Target, the protein-export chaperone SecB from Bacteroidota: MKAKLSPLIWLNFALLKSEFDFIQPATISKKKLDPSTFFEKYVIDVDFSNNISDDGTFQTFTKIEINNEDEPEAGYKILVEGTGIFQIKSEVELPEGHIKNLQNYSAVNLLINRLRTHILQMTSLSVFGAYDLPPIDITDLFKQKNEQNRVGKD

Starting design, a 71-residue minibinder: SAEIRAILDRFKAGPSPREARRLAFDLADAVQRNPPSSITPEEKRQVIEMVRSAGLSEEFQEHTIKLVLAN

Structure prediction before any mutation:
């Protein structure tokens, strides 16, 4: 099946912040350590912000934190931040709901995936090997973001 | 602006580093939602001070500051 290309144009990406620490486990048994038992415990925190310009371009900032707690689990502690600049093809007529979906979900998901690739590469040579960021429920992420915006109003 | 004031008040409460980064993202969104005339000069100064101390990239900081100053 031939793929249909998206009207979303990805103009630029930049990695803005990349912090990585390895936290030594407190006790090592004689048995082989299984990194997946640590990875499963990591709290994953994701946030984003969109800025839409008058000319239809928009910039998205995305942050991912993994085990970046005051009292972290053993293993990896990660903070990454990236940004992208996007545009929707002007020659294509789209329903308003589709335009909003491209701006809100597609751009954020593209940035999450680019940051996932960076995290994978960054961890690949470390003690526990590559950490592959689990799939993120993007619908839930946007639901939580909208709920935060409502709470900020009195 | 009540929304921006609420975010600034939460930041004054001494949040954890992770909460500070979350508040900075909330602030960037709130600045875009609120008309410039609803943000007092003192609130603008406090927003700039907060964004610079939240532990995010310089590009995020410059972007948010430009939004605030562009009114």
């Amino acid at each position: 099946m031939k793929a249909k290309l998206s009207p979303l144009i990805w103009l630029n990406f930049a990695l803005l912040k990349s912090e990585f620490d390895f936290i030594q486990p407190a006790t090592i048994s004689k048995k082989k350590l299984d990194p997946s038992t640590f990875f499963e415990k990591y709290v994953i925190d994701v946030d984003f912000s969109n800025n839409i310009s008058d000319d239809g371009t928009f910039q998205t900032f995305t942050k991912i934190e993994i085990n970046n707690e005051d009292e972290p689990e053993a293993g990896y502690k990660i903070l990454v931040e990236g940004t992208g600049i996007f545009q929707i093809k002007s020659e294509v007529e789209l329903p308003e709901g589709h335009i909003k979906n491209l701006q809100n979900y597609s751009a954020v998901n593209l940035l999450i995936n680019r940051l996932r690739t960076h995290i994978l590469q960054m961890t690949s040579l470390s003690v526990f090997g590559a950490y592959d960021l689990p799939p993120i429920d993007i619908t839930d992420l946007f639901k939580q973001k909208n709920e935060q915006n409502r709470v900020g109003k009195d | 602006s009540a929304e921006i004031r609420a975010i600034l008040d939460r930041f004054k409460a001494g949040p954890s580093p992770r909460e500070a980064r979350r508040l900075a993202f909330d602030l960037a969104d709130a600045v875009q939602r609120n008309p410039p005339s609803s943000i007092t000069p003192e609130e603008k100064r406090q927003v700039i001070e907060m964004v610079r101390s939240a532990g995010l990239s310089e590009e995020f900081q410059e972007h948010t500051i430009k939004l605030v100053l562009a009114n």

The site lay mainly on the target's strands, where Leu16, Phe61 and Leu79 offered nonpolar surface among polar residues such as Ser49 and Asn51. Acidic Asp45, Glu65 and Glu69 formed one flank, and a helix carrying Lys145, Gln148 and Asn149 bordered the site. The binder engaged it with helices 2 and 4 and a loop. All structures and binding effects here were computed and would need confirming by experiment. Each mutant was compared with the reference, the best design up to that point.

The first mutant combined F25T and L56W. Binder Phe25 had packed against target Asp47, Phe48, Ser49, Phe61 and Lys63, while Leu56 only grazed the target. Predicted affinity was far lower, and no reliable pose emerged. Threonine probably could not cover the ring's footprint, though the bulky tryptophan may also have interfered.

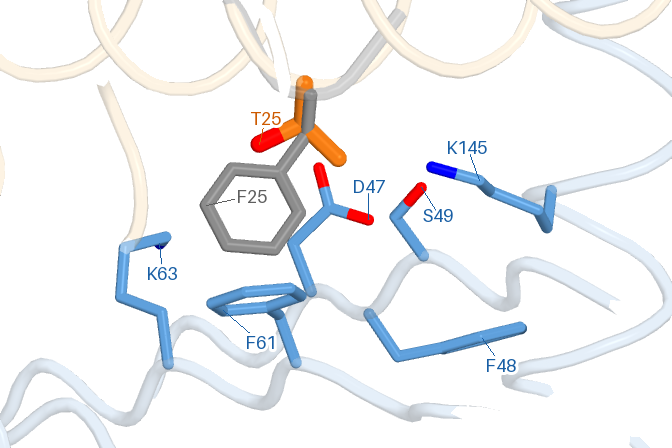
F25T overlaid on the reference pose near target Phe48, Ser49 and Phe61, with the old side chain gray, the new one orange and target residues blue. These views use one predicted model apiece and draw its polar contacts as dashes; some don't hold up in repeat predictions, and the text doesn't count them.

R22Y and E59L came next. Binder Arg22 had lightly touched target Asp47 and Gln148; Glu59 had packed on target Leu16 and Phe61 and hydrogen-bonded to target Gln59. The calculation strongly disfavored the pair and could not place the binder confidently. Leucine seemed reasonable for that nonpolar patch, and the contacts left the result unexplained.

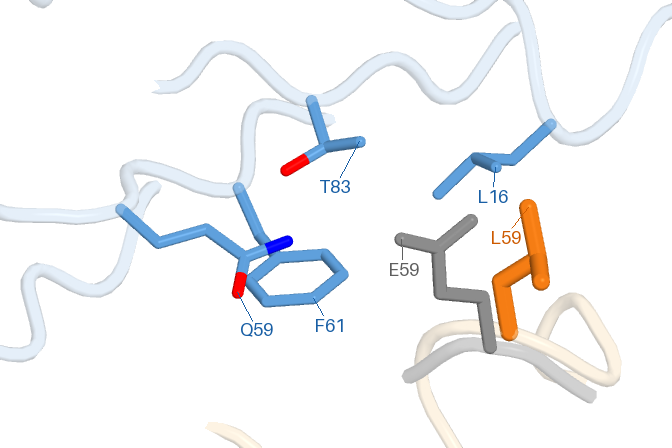
E59L overlaid on the reference pose beside target Leu16, Gln59 and Phe61.

Another mutant carried S16K, L56V, E59V and H63N. Binder Ser16 had brushed target Asp70, Leu56 was marginal, Glu59 lay on target Leu16 and Phe61, and His63 on target Asn51 and Phe61. It came out ahead in the prediction, and all four substitutions entered the reference. Binder Lys16 formed a salt bridge with target Asp70, Val59 kept the packing without the hydrogen bond, Asn63 rested on Phe61, and Val56 remained peripheral. The new charge pair and the removal of a carboxylate from nonpolar surroundings were plausible gains, though neither was isolated.

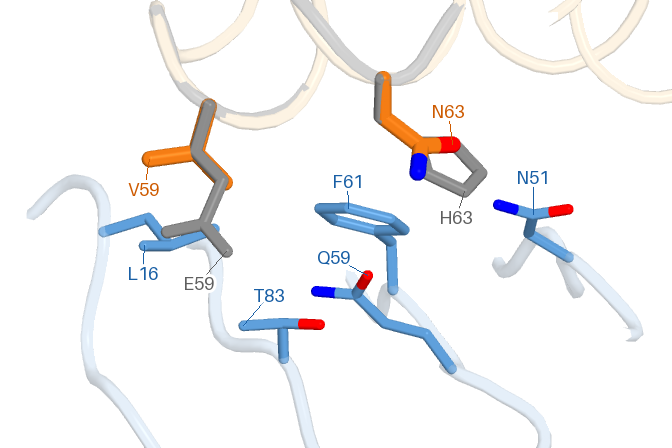
E59V and H63N with target Leu16, Asn51, Gln59 and Phe61.

R18H, R21H, Q32H and S57N were made together. Binder Arg18 had formed salt bridges with target Asp45 and Glu69, and Arg21 with Glu65. Gln32 had hydrogen-bonded to the target backbone at Asn50 and Ile52, and Ser57 to target Glu81. The mutant was a much poorer predicted binder, with no dependable pose. Short, mostly neutral histidines probably could not replace both arginines along the acidic flank.

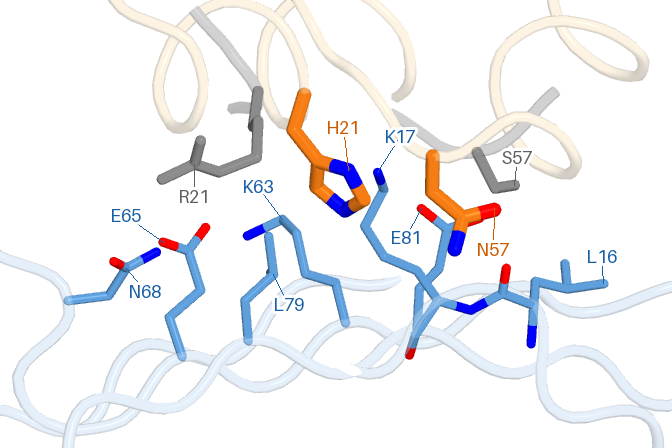
S57N and R21H overlaid on the reference pose near target Leu16, Glu65 and Glu81.

R18M was paired with D29E. Besides its salt bridges, binder Arg18 had packed on target Asp45 and Glu65; Asp29 had bonded to target Ser49 and Lys145. Predicted affinity was essentially unchanged, so the reference stayed. Met18 kept the packing and added target Asn68. Glu29 traded the Lys145 salt bridge for packing, still bonded to Ser49, and reached the Asn50 backbone. Either the lost salt bridges mattered little or the new contacts offset them.

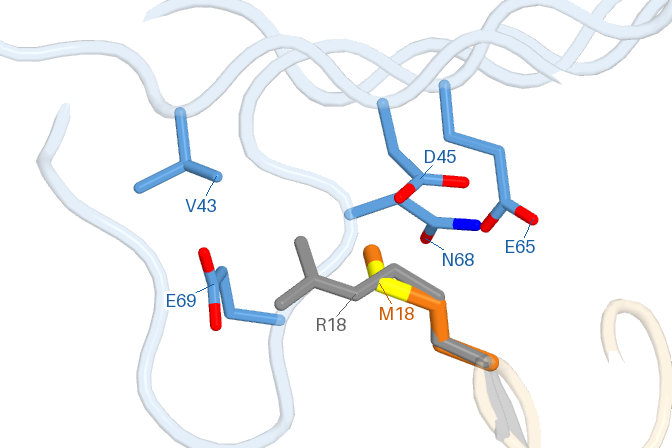
R18M among target Asp45, Glu65, Asn68 and Glu69.

R18I and S57W replaced the binder arginine beside target Asp45 and the serine that packed on target Leu16 and bonded to Glu81. The mutant fell far behind in the prediction and had no trustworthy pose. Since position 18 had tolerated methionine, crowding by tryptophan at the serine's close contact was the likelier cause.

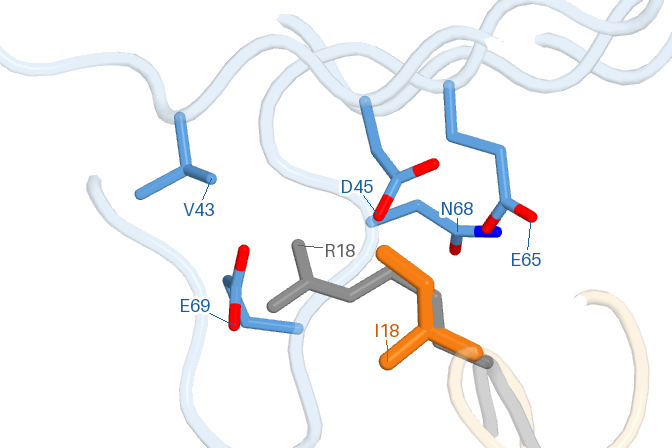
R18I overlaid on the reference pose near target Asp45, Glu65 and Glu69.

The next substitutions were R21E, R22H, F25I and F60Y. In the reference, binder Arg21 paired with target Glu65 and Arg22 with Asp47, Phe25 covered the strands, and Phe60 packed on target Ser49 and Phe61. This combination scored far below the reference in the calculation, without a convincing pose. Placing an acid opposite Glu65 and removing the ring at 25 were both plausible liabilities.

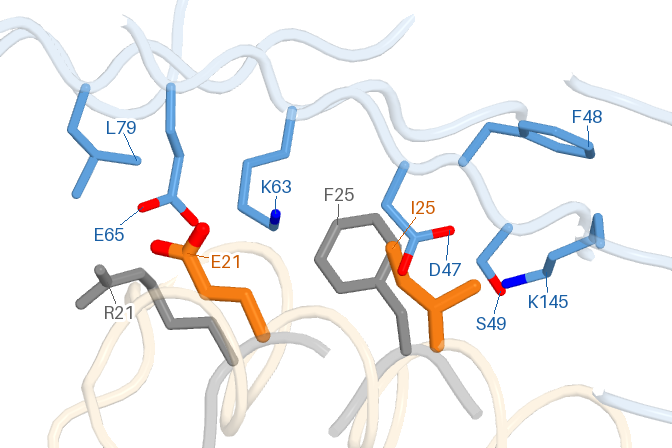
F25I and R21E overlaid on the reference pose near target Phe48, Lys63 and Glu65.

R18K, R21L, G55A and L67M followed. Both binder arginines had met the acidic flank, with Arg21 also lying along target Lys63 and Leu79. Gly55 had skimmed target Lys17, and Leu67 had packed on Asn51. Predicted affinity dropped sharply, and the pose became uncertain. Leucine could not keep the Glu65 salt bridge, and alanine may have strained the loop.

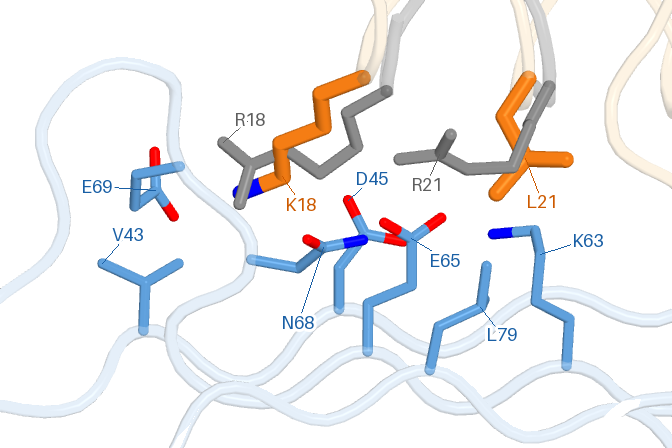
R21L and R18K overlaid on the reference pose near target Asp45, Glu65 and Leu79.

F25W and Q32L changed the binder ring over target Phe61 and the glutamine bonded to the target backbone. The calculation disfavored this mutant. Trp25 kept the old contacts and extended to target Thr62 and Glu81, while Leu32 packed on Asn51 without hydrogen bonds. Binder Arg18 shifted, and Lys16 lost its salt bridge. The larger ring may have displaced the helix, or the missing backbone bonds may have outweighed the added packing.

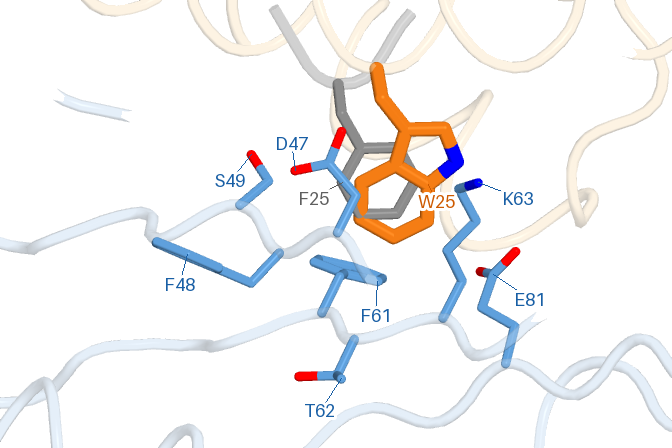
F25W with target Phe48, Phe61, Thr62, Lys63 and Glu81.

R18V, S57R, F60Y and L67E altered binder residues that had touched target Asp45, Glu81, Phe61 and Asn51, respectively. The result was a far poorer predicted binder that could not be docked with confidence. Arginine might have complemented Glu81 in charge but was perhaps too large for the serine's place; the other substitutions could also have contributed.

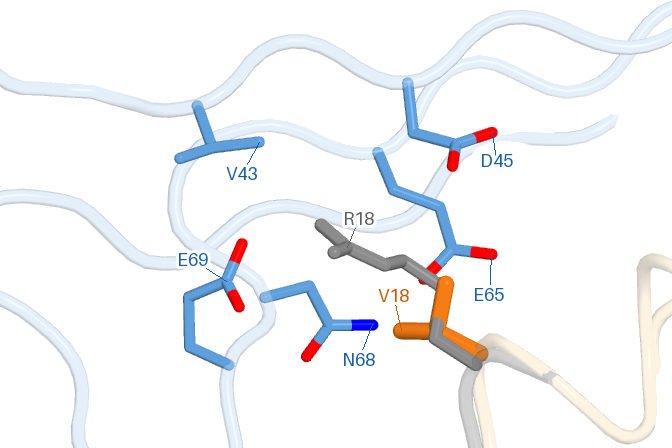
R18V overlaid on the reference pose near target Asp45, Glu65 and Glu69.

D26Q was combined with L67T. Binder Asp26 had formed a salt bridge with target Lys145 but sat near the like charge of Asp47, and Leu67 had packed on target Asn51. Predicted affinity was higher, and both substitutions joined the reference. Gln26 hydrogen-bonded to the backbone of target Gln148 and Thr67 to Asn51, although binder Gln32 lost its bond to Asn50. Relieving the repulsion and giving Asn51 a polar partner probably repaid the lost interactions.

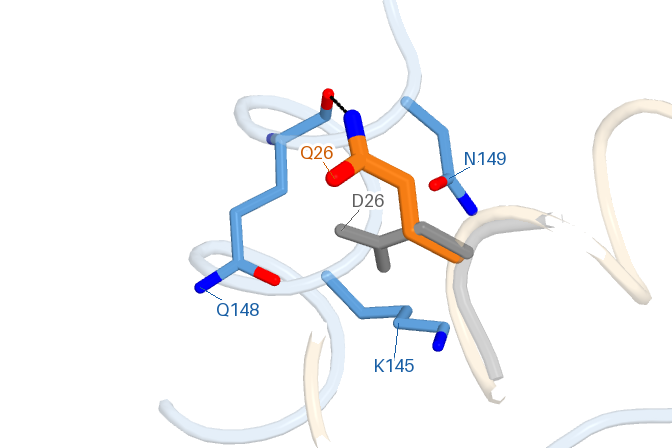
D26Q beside target Lys145, Gln148 and Asn149.

K16S, V56L and N63H restored starting residues, alongside T67F. Binder Lys16 had paired with target Asp70, and Val56 had made little contact. Asn63 had by now hydrogen-bonded to target Asn51 and Gln59, and Thr67 to Asn51. The mutant came out behind in the prediction. Binder Leu56 packed on target Glu81 and His63 still bonded to Gln59, but Ser16 hardly reached Asp70, and His63 and Phe67 merely packed on Asn51. The lost salt bridge and hydrogen bonds likely explained the decline.

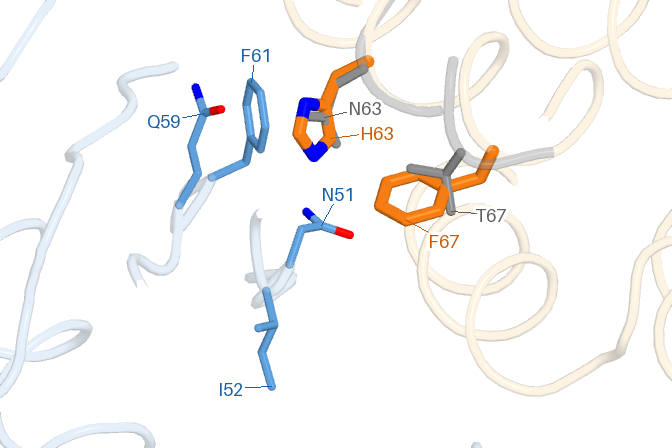
N63H and T67F with target Asn51, Ile52, Gln59 and Phe61.

F25Q, R33M, S57A and T67R changed the binder's contacts with target Phe61, Asn149, Glu81 and Asn51, respectively. They were heavily disfavored by the calculation, which found no reliable pose. Losing both the aromatic packing at 25 and the hydroxyl at 57 may have been too costly.

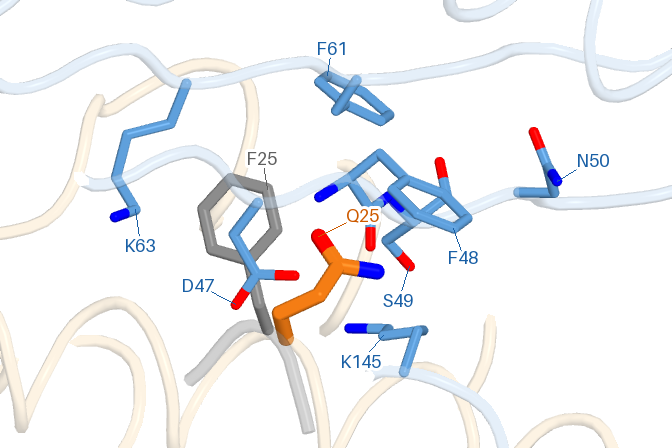
F25Q overlaid on the reference pose near target Asp47, Phe48, Phe61 and Lys63.

Another mutant introduced R22I, F25H, D29F and T67N. Binder Arg22 was marginal in this reference, Phe25 lay across the strands, Asp29 bonded to target Ser49, Lys145 and Asn149, and Thr67 to Asn51. Predicted affinity was much lower, with the binding mode unresolved. Phenylalanine at 29 could make none of those polar bonds, and histidine was probably too polar at 25.

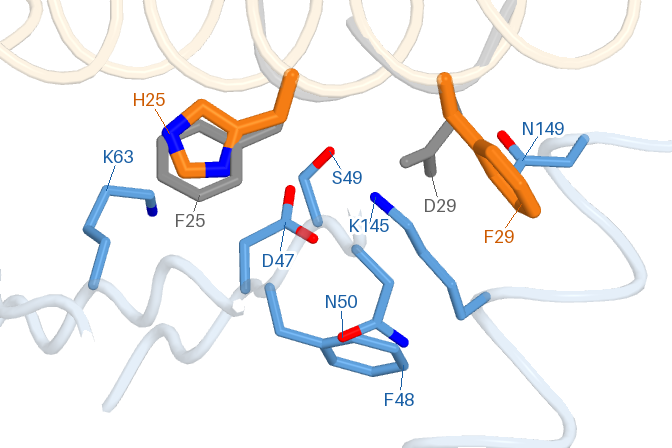
D29F and F25H overlaid on the reference pose near target Phe48, Ser49, Lys145 and Asn149.

R18I was tried with F60I. Binder Arg18 had bridged target Asp45 and Glu69, and Phe60 had packed on target Phe61. The pair scored below the reference in the prediction. Ile60 still touched Phe61, but Ile18 moved toward target Asn68 and Glu69. Binder Arg21 lost its packing on target Lys63 and Glu65, and Lys16 its salt bridge. Branched isoleucine apparently held this flank less well than arginine or methionine, though F60I may have shared responsibility.

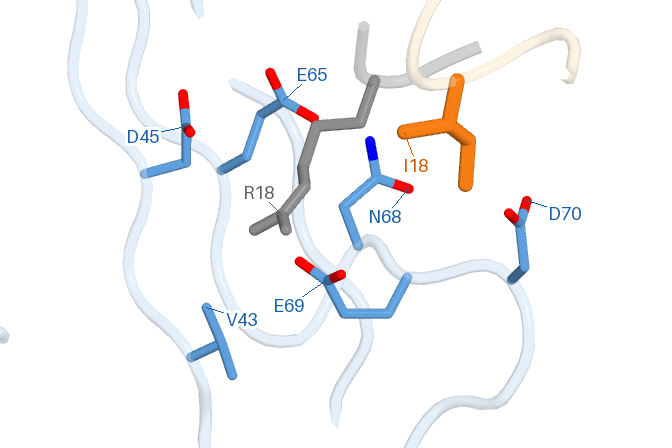
R18I with target Asp45, Glu65, Asn68, Glu69 and Asp70.

K16S, Q32N, N63F and T67A replaced the binder lysine paired with target Asp70, the glutamine bonded to the Ile52 backbone, and both hydrogen-bond partners of target Asn51. The mutant was a poorer predicted binder. Binder Asn32 and Phe63 retained only packing, Ser16 scarcely met the target, and Ala67 made no lasting contact. This again suggested that packing could not replace these polar interactions.

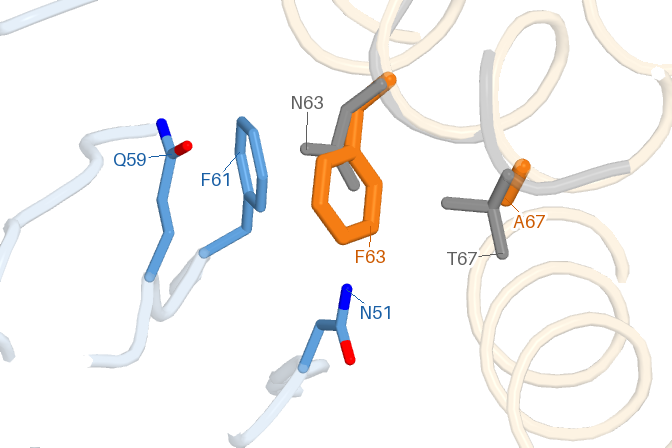
N63F and T67A near target Asn51, Gln59 and Phe61.

The best design carried S16K, D26Q, L56V, E59V, H63N and L67T. It was a far better predicted binder than the start, with a confidently modelled interface.

Final design: SAEIRAILDRFKAGPKPREARRLAFQLADAVQRNPPSSITPEEKRQVIEMVRSAGVSEVFQENTIKTVLAN

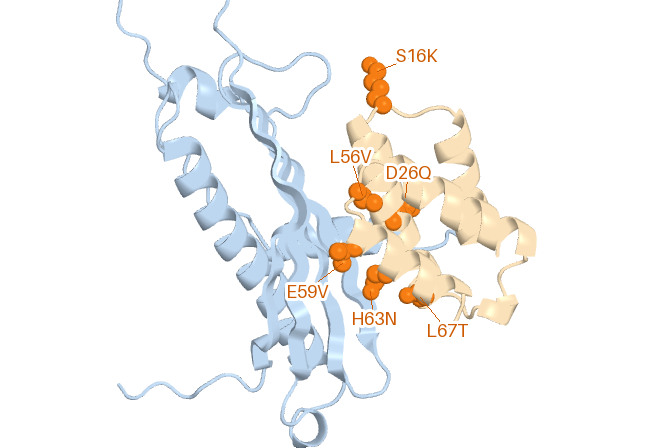
The final complex, with the target pale blue, the binder pale orange and side chains differing from the start as orange spheres.

Because substitutions always came in groups, the preferences at single positions remained inferences. The predictions favored binder Phe25 across the strands, with Val59 and Phe60 on target Phe61 and small Ser57 bonded to target Glu81. On the acidic flank they favored binder Lys16, Arg21 and a long side chain at 18, either arginine or possibly methionine. Around target Asn51 and Ile52 they favored hydrogen bonding from binder Gln32, Asn63 and Thr67. Toward the target helix, they favored an acid at binder position 29 and neutral glutamine at 26. Mutants fared worse in the calculation when they replaced Phe25, Arg21 or Ser57, put a branched residue at 18, or exchanged the polar partners of target Asn51 for nonpolar ones.